# Editing a minibinder against a Ferrimicrobium diphosphokinase

The target is 2-amino-4-hydroxy-6-hydroxymethyldihydropteridine diphosphokinase from Ferrimicrobium.

Target sequence: MKVYLGLGANLVEPQRQMEGALELLGGEQLVSSLYRTVPVGGPPNQPDYLNAVMAFQWHRSPFALLALIHRIEAAYGRERQVRFGPRTLDIDILAISGLSIKSTELTLPHPRVAERAFVLVPLAEVDVDLAMKFGYVGGYPDEVVKVADFDTVGSRWV

Starting binder: MSPVEELRRRLGARPFDELLEEFHALFPEDPSKPLYLGGELSPDEDREFAADLELFANAEVTPIN

Folding the sequences together gives this model.
């Protein structure tokens, strides 16, 4: 199954955490550029939030993928966060080609992707047709800024 | 009792077999590793598979074109 994931991080070395997550996910990957979301109207002194999208082939159930994602998030900050502290690495399943899922644990296609330019912009690099189905209309909104390209040879953003 | 066997006991044999058939049709196993039809699961694999099946049982999974 072709799976689309959104990755985001905003605390200690967010790019390195996202690169570590790609390594743990493994397999042959198609990875977007790295984007920074510029806060608009929010509190001052917010940390940088980085976003990217990736696609890869997954050969087990979506629920097995969700379990792997939770383990990756735990490795990179969930266990190290203070109670009620900010999250450091988030990974979302955006869509699985050919599947619709409705459940308490997982809803696919993801119900909020159409509201998130920081997802739609990188998603369009990976699969423009899917991004358009979510409502992507081209271009970048001002709050979403490309900051690095993905180097497939080194498997990192440069 | 293994978590997969407990799930089968709780659901009943026929509902469990139907669930497993649906799961298999949507998420075909690697043909080189048919886990639950012809192999033994480690305790960790059994636990993970039982959790996976239970989540699937409580979900609406629909193929789309």
């Amino acid at each position: 199954m072709k799976v689309y994931l959104g990755l985001g991080a905003n605390l200690v070395e967010p790019q390195r955490q996202m690169e570590g997550a790609l390594e743990l996910l493994g397999g042959e990957q198609l990875v977007s550029s790295l984007y920074r979301t510029v806060p608009v109207g929010g509190p001052p002194n917010q940390p940088d939030y980085l976003n990217a999208v990736m696609a890869f082939q997954w050969h087990r159930s979506p629920f097995a993928l969700l379990a792997l994602i939770h383990r990756i998030e735990a490795a990179y900050g969930r266990e190290r966060q203070v109670r009620f502290g900010p999250r450091t690495l988030d990974i979302d399943i955006l869509a699985i080609s050919g599947l619709s899922i409705k459940s308490t644990e997982l809803t696919l296609p993801h119900p909020r992707v159409a509201e998130r330019a920081f997802v739609l912009v990188p998603l369009a690099e990976v699969d423009v047709d899917l991004a358009m189905k979510f409502g992507y209309v081209g271009g970048y909104p001002d709050e979403v800024v490309k900051v690095a390209d993905f180097d497939t040879v080194g498997s990192r953003w440069v | 009792m293994s978590p997969v066997e407990e799930l089968r006991r709780r659901l009943g044999a026929r509902p469990f077999d139907e669930l497993l058939e649906e799961f298999h049709a949507l998420f075909p196993e690697d043909p080189s590793k048919p886990l639950y039809l012809g192999g033994e699961l480690s305790p960790d694999e059994d636990r993970e598979f039982a959790a996976d099946l239970e989540l699937f049982a409580n979900a609406e999974v629909t193929p789309i074109n």

All structures, and every verdict on whether an edit helps binding, are computed rather than measured.

## 1. P28V, E48T, E60K

Binder P28 grazes target H59, and E48 grazes target R60 and R71. E60 pairs backbone to backbone with target K102. The variant's predicted affinity trails that of the starting design.

V28 has no steady contact, T48 brushes only R60, and K60 keeps the backbone bond. Losing two acids near basic target residues may be the cost, though no edit is isolated.

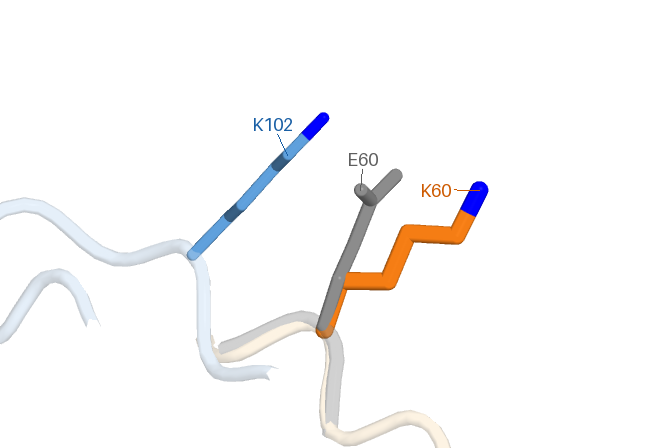
E60K beside target K102, with the old side chain gray, the new one orange and target residues blue. The close-ups each come from a single predicted structure, whose polar contacts are dashed; the text counts only contacts that most of the models share.

## 2. F27L, L55I

Binder F27 rests against target M1, S61 and P62, and L55 against target F63 and E105. The pair is flagged for a large predicted affinity loss.

No reliable pose emerges. Both side chains stay hydrophobic, so size or shape may matter at one or both positions.

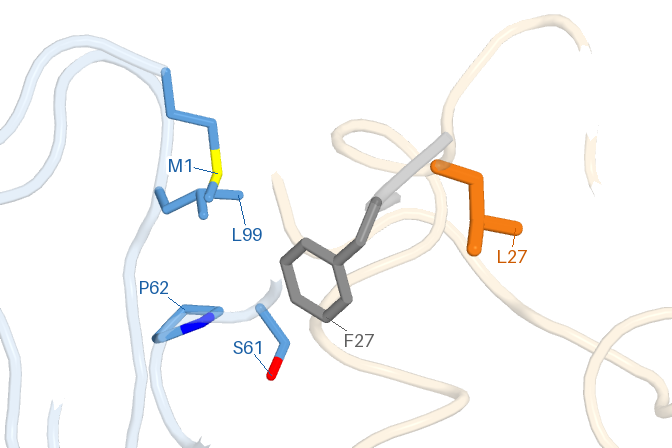
F27L laid onto the earlier pose, with target M1, S61, P62 and L99.

## 3. E60Y, T62D

Both positions lie in the binder's strand, where E60 and T62 hydrogen-bond to the backbones of target K102 and S100. The prediction marks this variant as a much worse binder.

The complex cannot be modelled with confidence. Aspartate suits strands less well than threonine and could loosen the pairing, while Y60 removes an acid near K102.

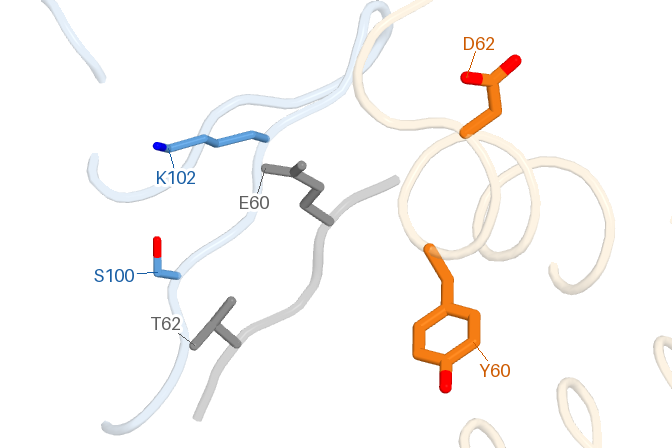
E60Y and T62D laid onto the earlier pose, with target S100 and K102.

## 4. F23Y, T62S, I64L

Binder F23 touches target S61, and T62 pairs with target S100. I64 bonds to the backbone of target G98 and leans on G98 and L99. The computed effect on binding is negative.

These contacts all survive, and L64 also reaches target P109, so contacts do not explain the loss. Giving up two beta-branched residues, which favor an extended backbone, might contribute.

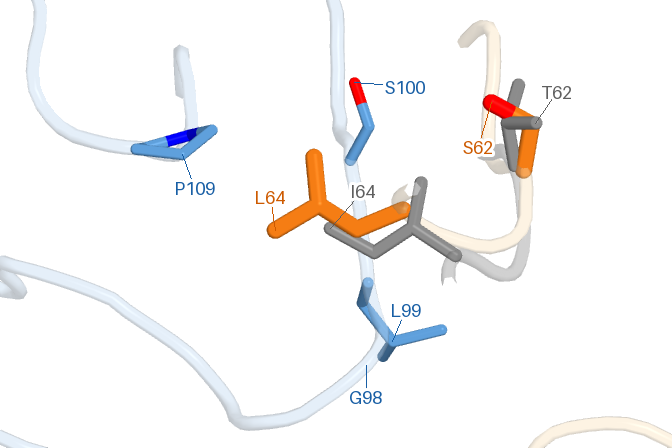
I64L and T62S, with target G98, L99, S100 and P109.

## 5. F23Y, P28I

Helical F23 sits against target S61, and loop residue P28 skims target H59. The modelled affinity roughly equals that of the best design so far, still the starting one.

Y23 keeps its contact, I28 makes no lasting one, and binder E29 gains a hydrogen bond to the backbone of target M1. Tyrosine seems tolerated at 23, which points to the other edits in variant 4.

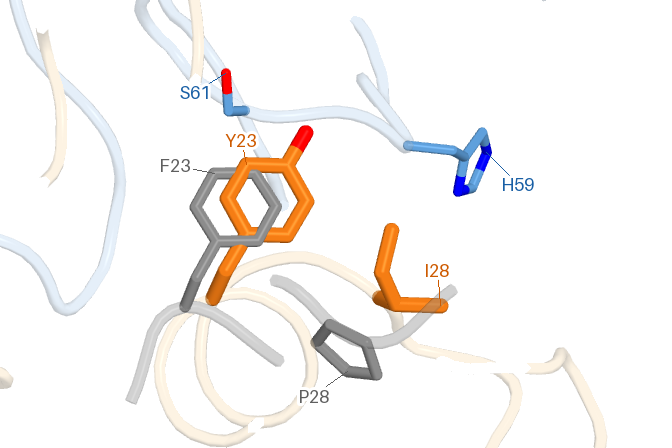
F23Y and P28I, with target H59 and S61.

## 6. E48K, L55I, P63Y

Binder E48 lies at the fringe of target R60 and R71, L55 meets target F63 and E105, and P63 brushes target G98 and L99. The prediction flags a large affinity loss.

K48 puts positive charge close to R71, a plausible source of repulsion. I55 keeps its partners and Y63 settles on L99, but binder A59 loses target F63. Branching at 55 may disturb that packing.

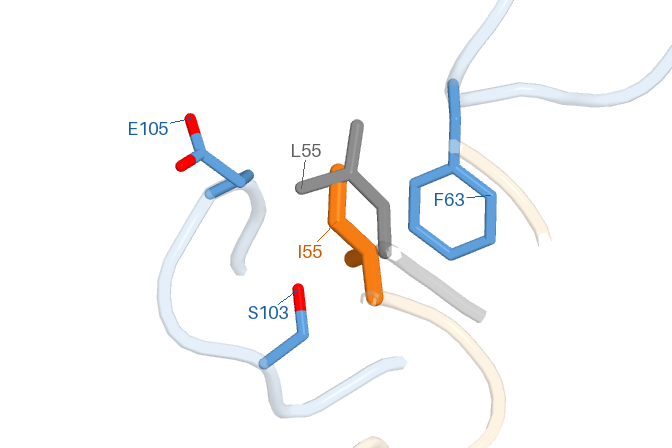
L55I, with target F63, S103 and E105.

## 7. F27Y, E48Y, E60L

Binder F27 covers target M1, S61 and P62, E48 is near target R60 and R71, and E60 pairs with target K102. This variant is expected to be a far worse binder.

Its placement is uncertain. It removes the same acids as variant 1 and adds a hydroxyl to a packed ring, and either change could contribute.

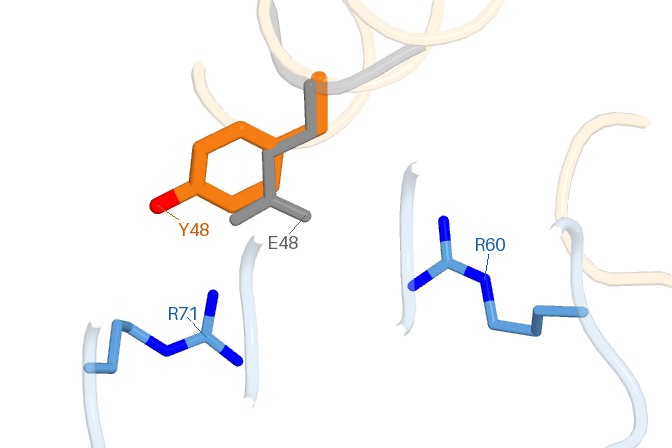
E48Y laid onto the earlier pose, with target R60 and R71.

## 8. L7V, D52E

Binder L7, in the first helix, has no steady target contact. D52, in the fourth, hydrogen-bonds to target S61. The predicted effect on binding is positive, and both edits are carried forward.

E52 keeps the S61 bond, adds a salt bridge to target R60, and lies against target F63 and A64. Glutamate's extra methylene probably supplies the reach. V7 stays off the interface, so E52 is the likelier cause, though it is not tested alone.

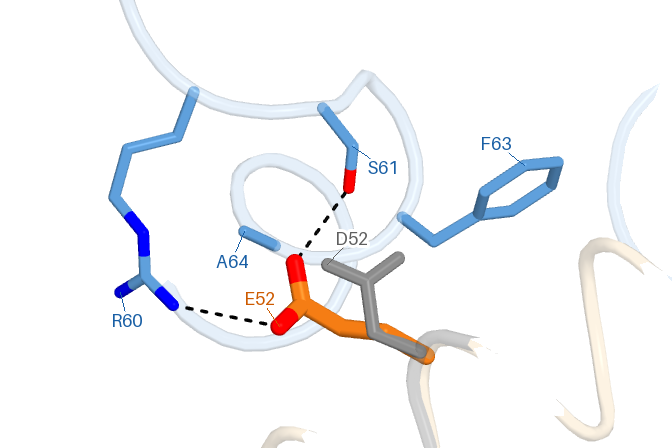
D52E, with target R60, S61, F63 and A64.

## 9. E29D, E52Y

In the best design so far, binder E29 touches and hydrogen-bonds to target H59, while E52 engages target R60, S61, F63 and A64. The variant's computed affinity falls far behind.

No dependable pose is found. Tyrosine cannot form the salt bridge, and the shorter D29 may not reach H59.

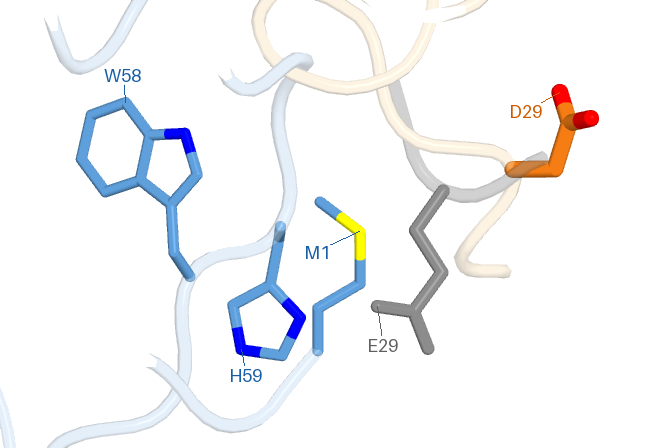
E29D laid onto the earlier pose, with target M1, W58 and H59.

## 10. E40R, R47A, I64T

Binder E40 and R47 make no regular target contact, while I64 lies on target G98 and L99. The flag here is for little predicted change in affinity, and the edits are not kept.

R40 and A47 remain unengaged. T64 holds on to G98 and trades packing on L99 for a hydrogen bond to its backbone, while binder F27 gains contact with L99. These shifts may balance out.

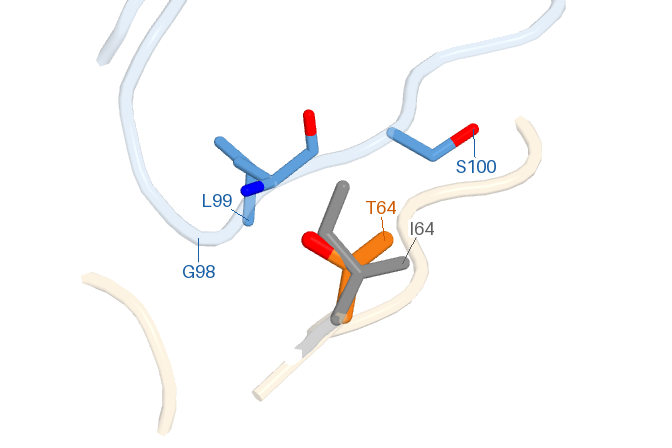
I64T, with target G98, L99 and S100.

## 11. A57L, T62V, P63V

Binder A57 has no steady partner, T62 pairs with target S100, and P63 grazes target G98 and L99. The model reads this as a roughly neutral change, and it is not carried forward.

The edited positions keep their contact patterns, while target F63 gains binder F27 and loses binder V61. Valine shares threonine's branched shape, suggesting that the hydroxyl at 62 is dispensable.

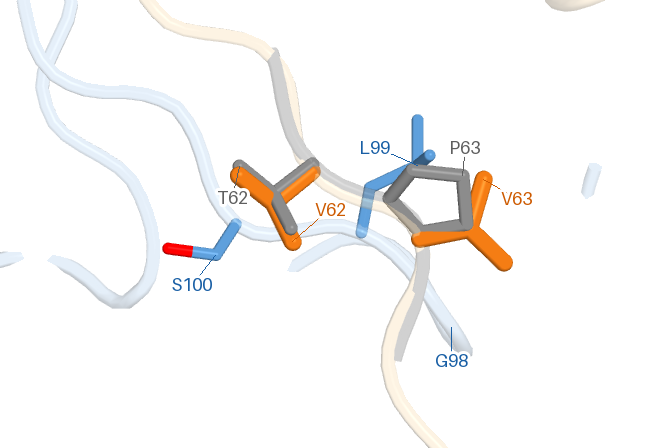
T62V and P63V, with target G98, L99 and S100.

## 12. F27L, L55F, E60M

Binder F27 contacts target M1, S61 and P62, L55 contacts target F63 and E105, and E60 pairs with target K102. The expected effect on binding is strongly negative.

The pose is unresolved. F55 may be too bulky, but the variant also repeats F27L and removes the acid at 60, so the cause cannot be assigned.

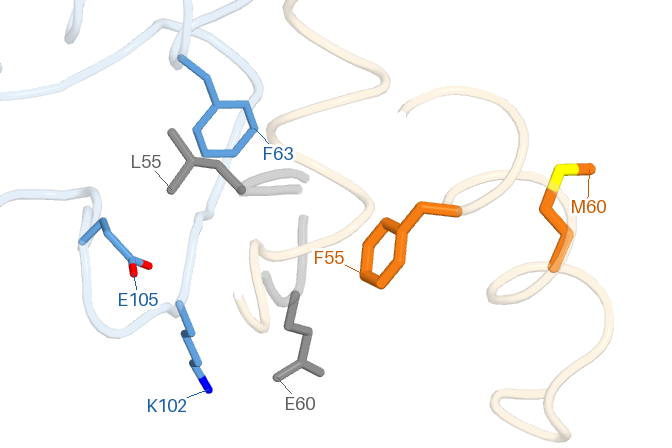
E60M and L55F laid onto the earlier pose, with target F63, K102 and E105.

## 13. F27E, D30T

Binder F27 sits on target M1, S61 and P62. In the same loop, D30 hydrogen-bonds to the backbones of target H59 and S61. Predicted affinity is far below that of the best design so far.

No convincing complex forms in the model. Glutamate puts charge where a nonpolar ring packed, and threonine may not reproduce aspartate's bond to S61.

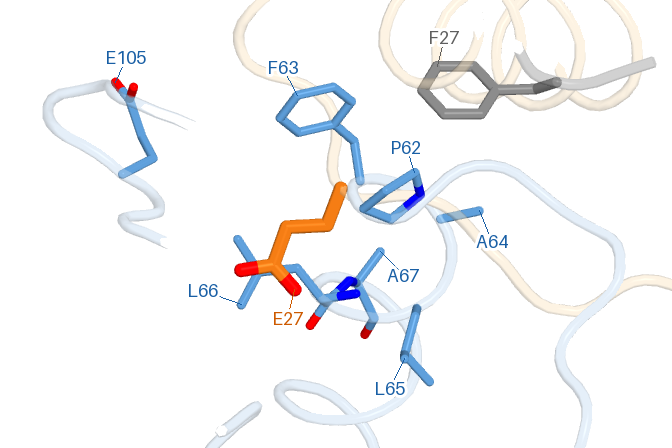
F27E laid onto the earlier pose, with target P62, F63, A64, L65, L66, A67 and E105.

## 14. F27Y, E29K, E52D

Binder F27 meets target M1, S61 and P62, E29 bonds to target H59, and E52 bridges to target R60. The set is flagged for a steep predicted loss of affinity.

The binder has no trustworthy placement. D52 restores a residue that made no salt bridge at the start. That earlier design did have a pose, so F27Y or the charge reversal at 29 probably adds to the damage.

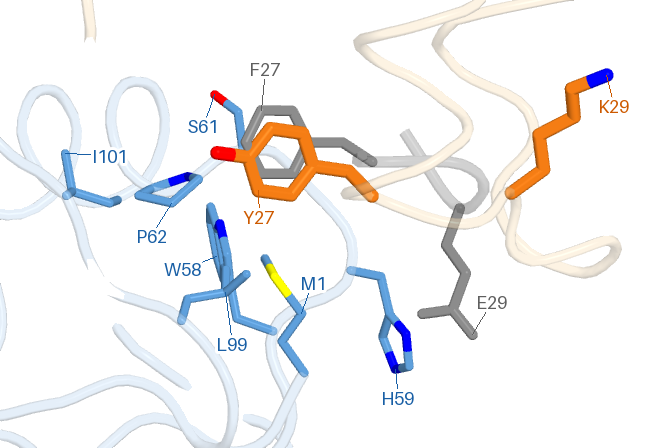
F27Y and E29K, with target M1, W58, H59, S61, P62, L99 and I101.

## 15. E22Q, K33R, I64T

Binder E22 and K33 are helical residues without steady target contacts, and I64 rests on target G98 and L99. The prediction marks this variant as a better binder, and all three edits are kept.

T64 keeps the G98 backbone bond, hydrogen-bonds to the L99 backbone and touches target S100. Q22 and R33 remain unengaged. Because I64T also appears in the neutral variant 10, it cannot take the credit alone.

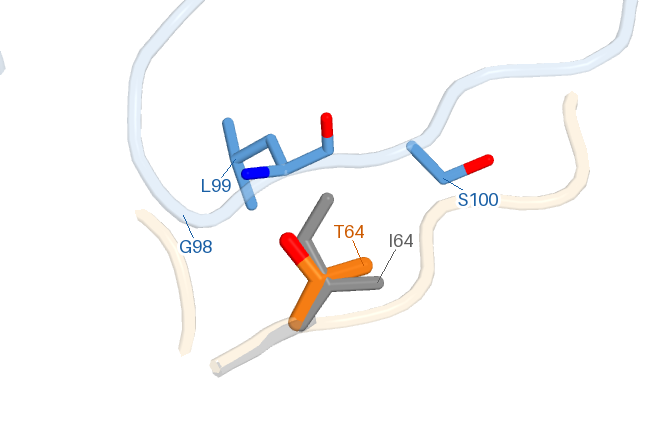
I64T, with target G98, L99 and S100.

## 16. G38A, A51R, P63R

Binder G38 and A51 have no consistent target partners, and P63 only skims target G98 and L99. The computed effect on binding is positive, and the edits are carried forward.

A38 and R51 make no steady contact, R63 still only skims, and binder V61 loses target F63. Contacts do not explain the gain. Alanine may steady its helix, and replacing proline may regularize the strand.

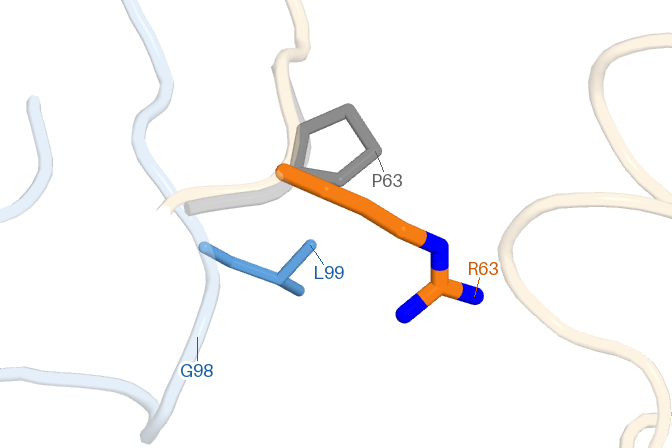
P63R, with target G98 and L99.

## The final design

Variant 16 is the best overall, with a confidently modelled interface and predicted binding far better than at the start. It carries L7V, E22Q, K33R, G38A, A51R, D52E, P63R and I64T.

Final binder: MSPVEEVRRRLGARPFDELLEQFHALFPEDPSRPLYLAGELSPDEDREFARELELFANAEVTRTN

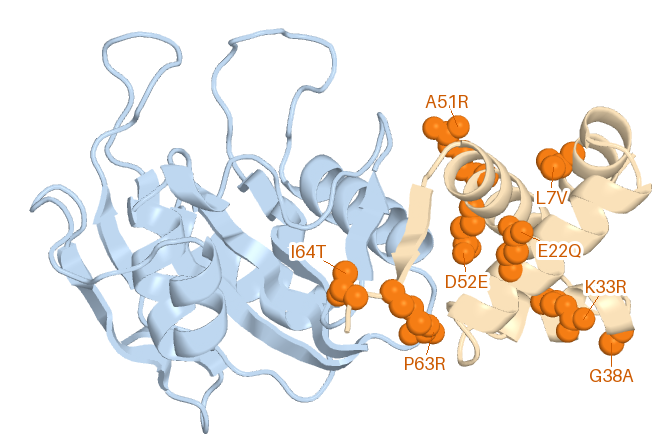
The final complex, with the target pale blue, the binder pale orange and side chains that differ from the start as orange spheres.

## What this target wants

The predictions favor acidic and polar side chains around target H59, R60 and S61. Binder E52 reaches both R60 and S61, E29 bonds to H59, and D30 and S32 also engage R60. Shortening or replacing these acids, or putting lysine at 48 near target R71, accompanies predicted losses.

They also favor closely fitted nonpolar packing, with binder F27 on target M1, S61 and P62, and binder L55, F56 and A59 around target F63. Every variant altering 27 or 55 fares far worse, although none changes either alone. Position 23 appears to accept phenylalanine or tyrosine.

Finally, they favor a binder strand paired through positions 60, 62 and 64 with the backbones of target K102, S100 and G98, with binder V61 on target I101. Glutamate is the safest choice at 60, and beta-branched residues appear to suit 62 and 64. Position 63 tolerates valine or arginine, while aspartate or serine at 62 appears only in variants predicted to bind less well.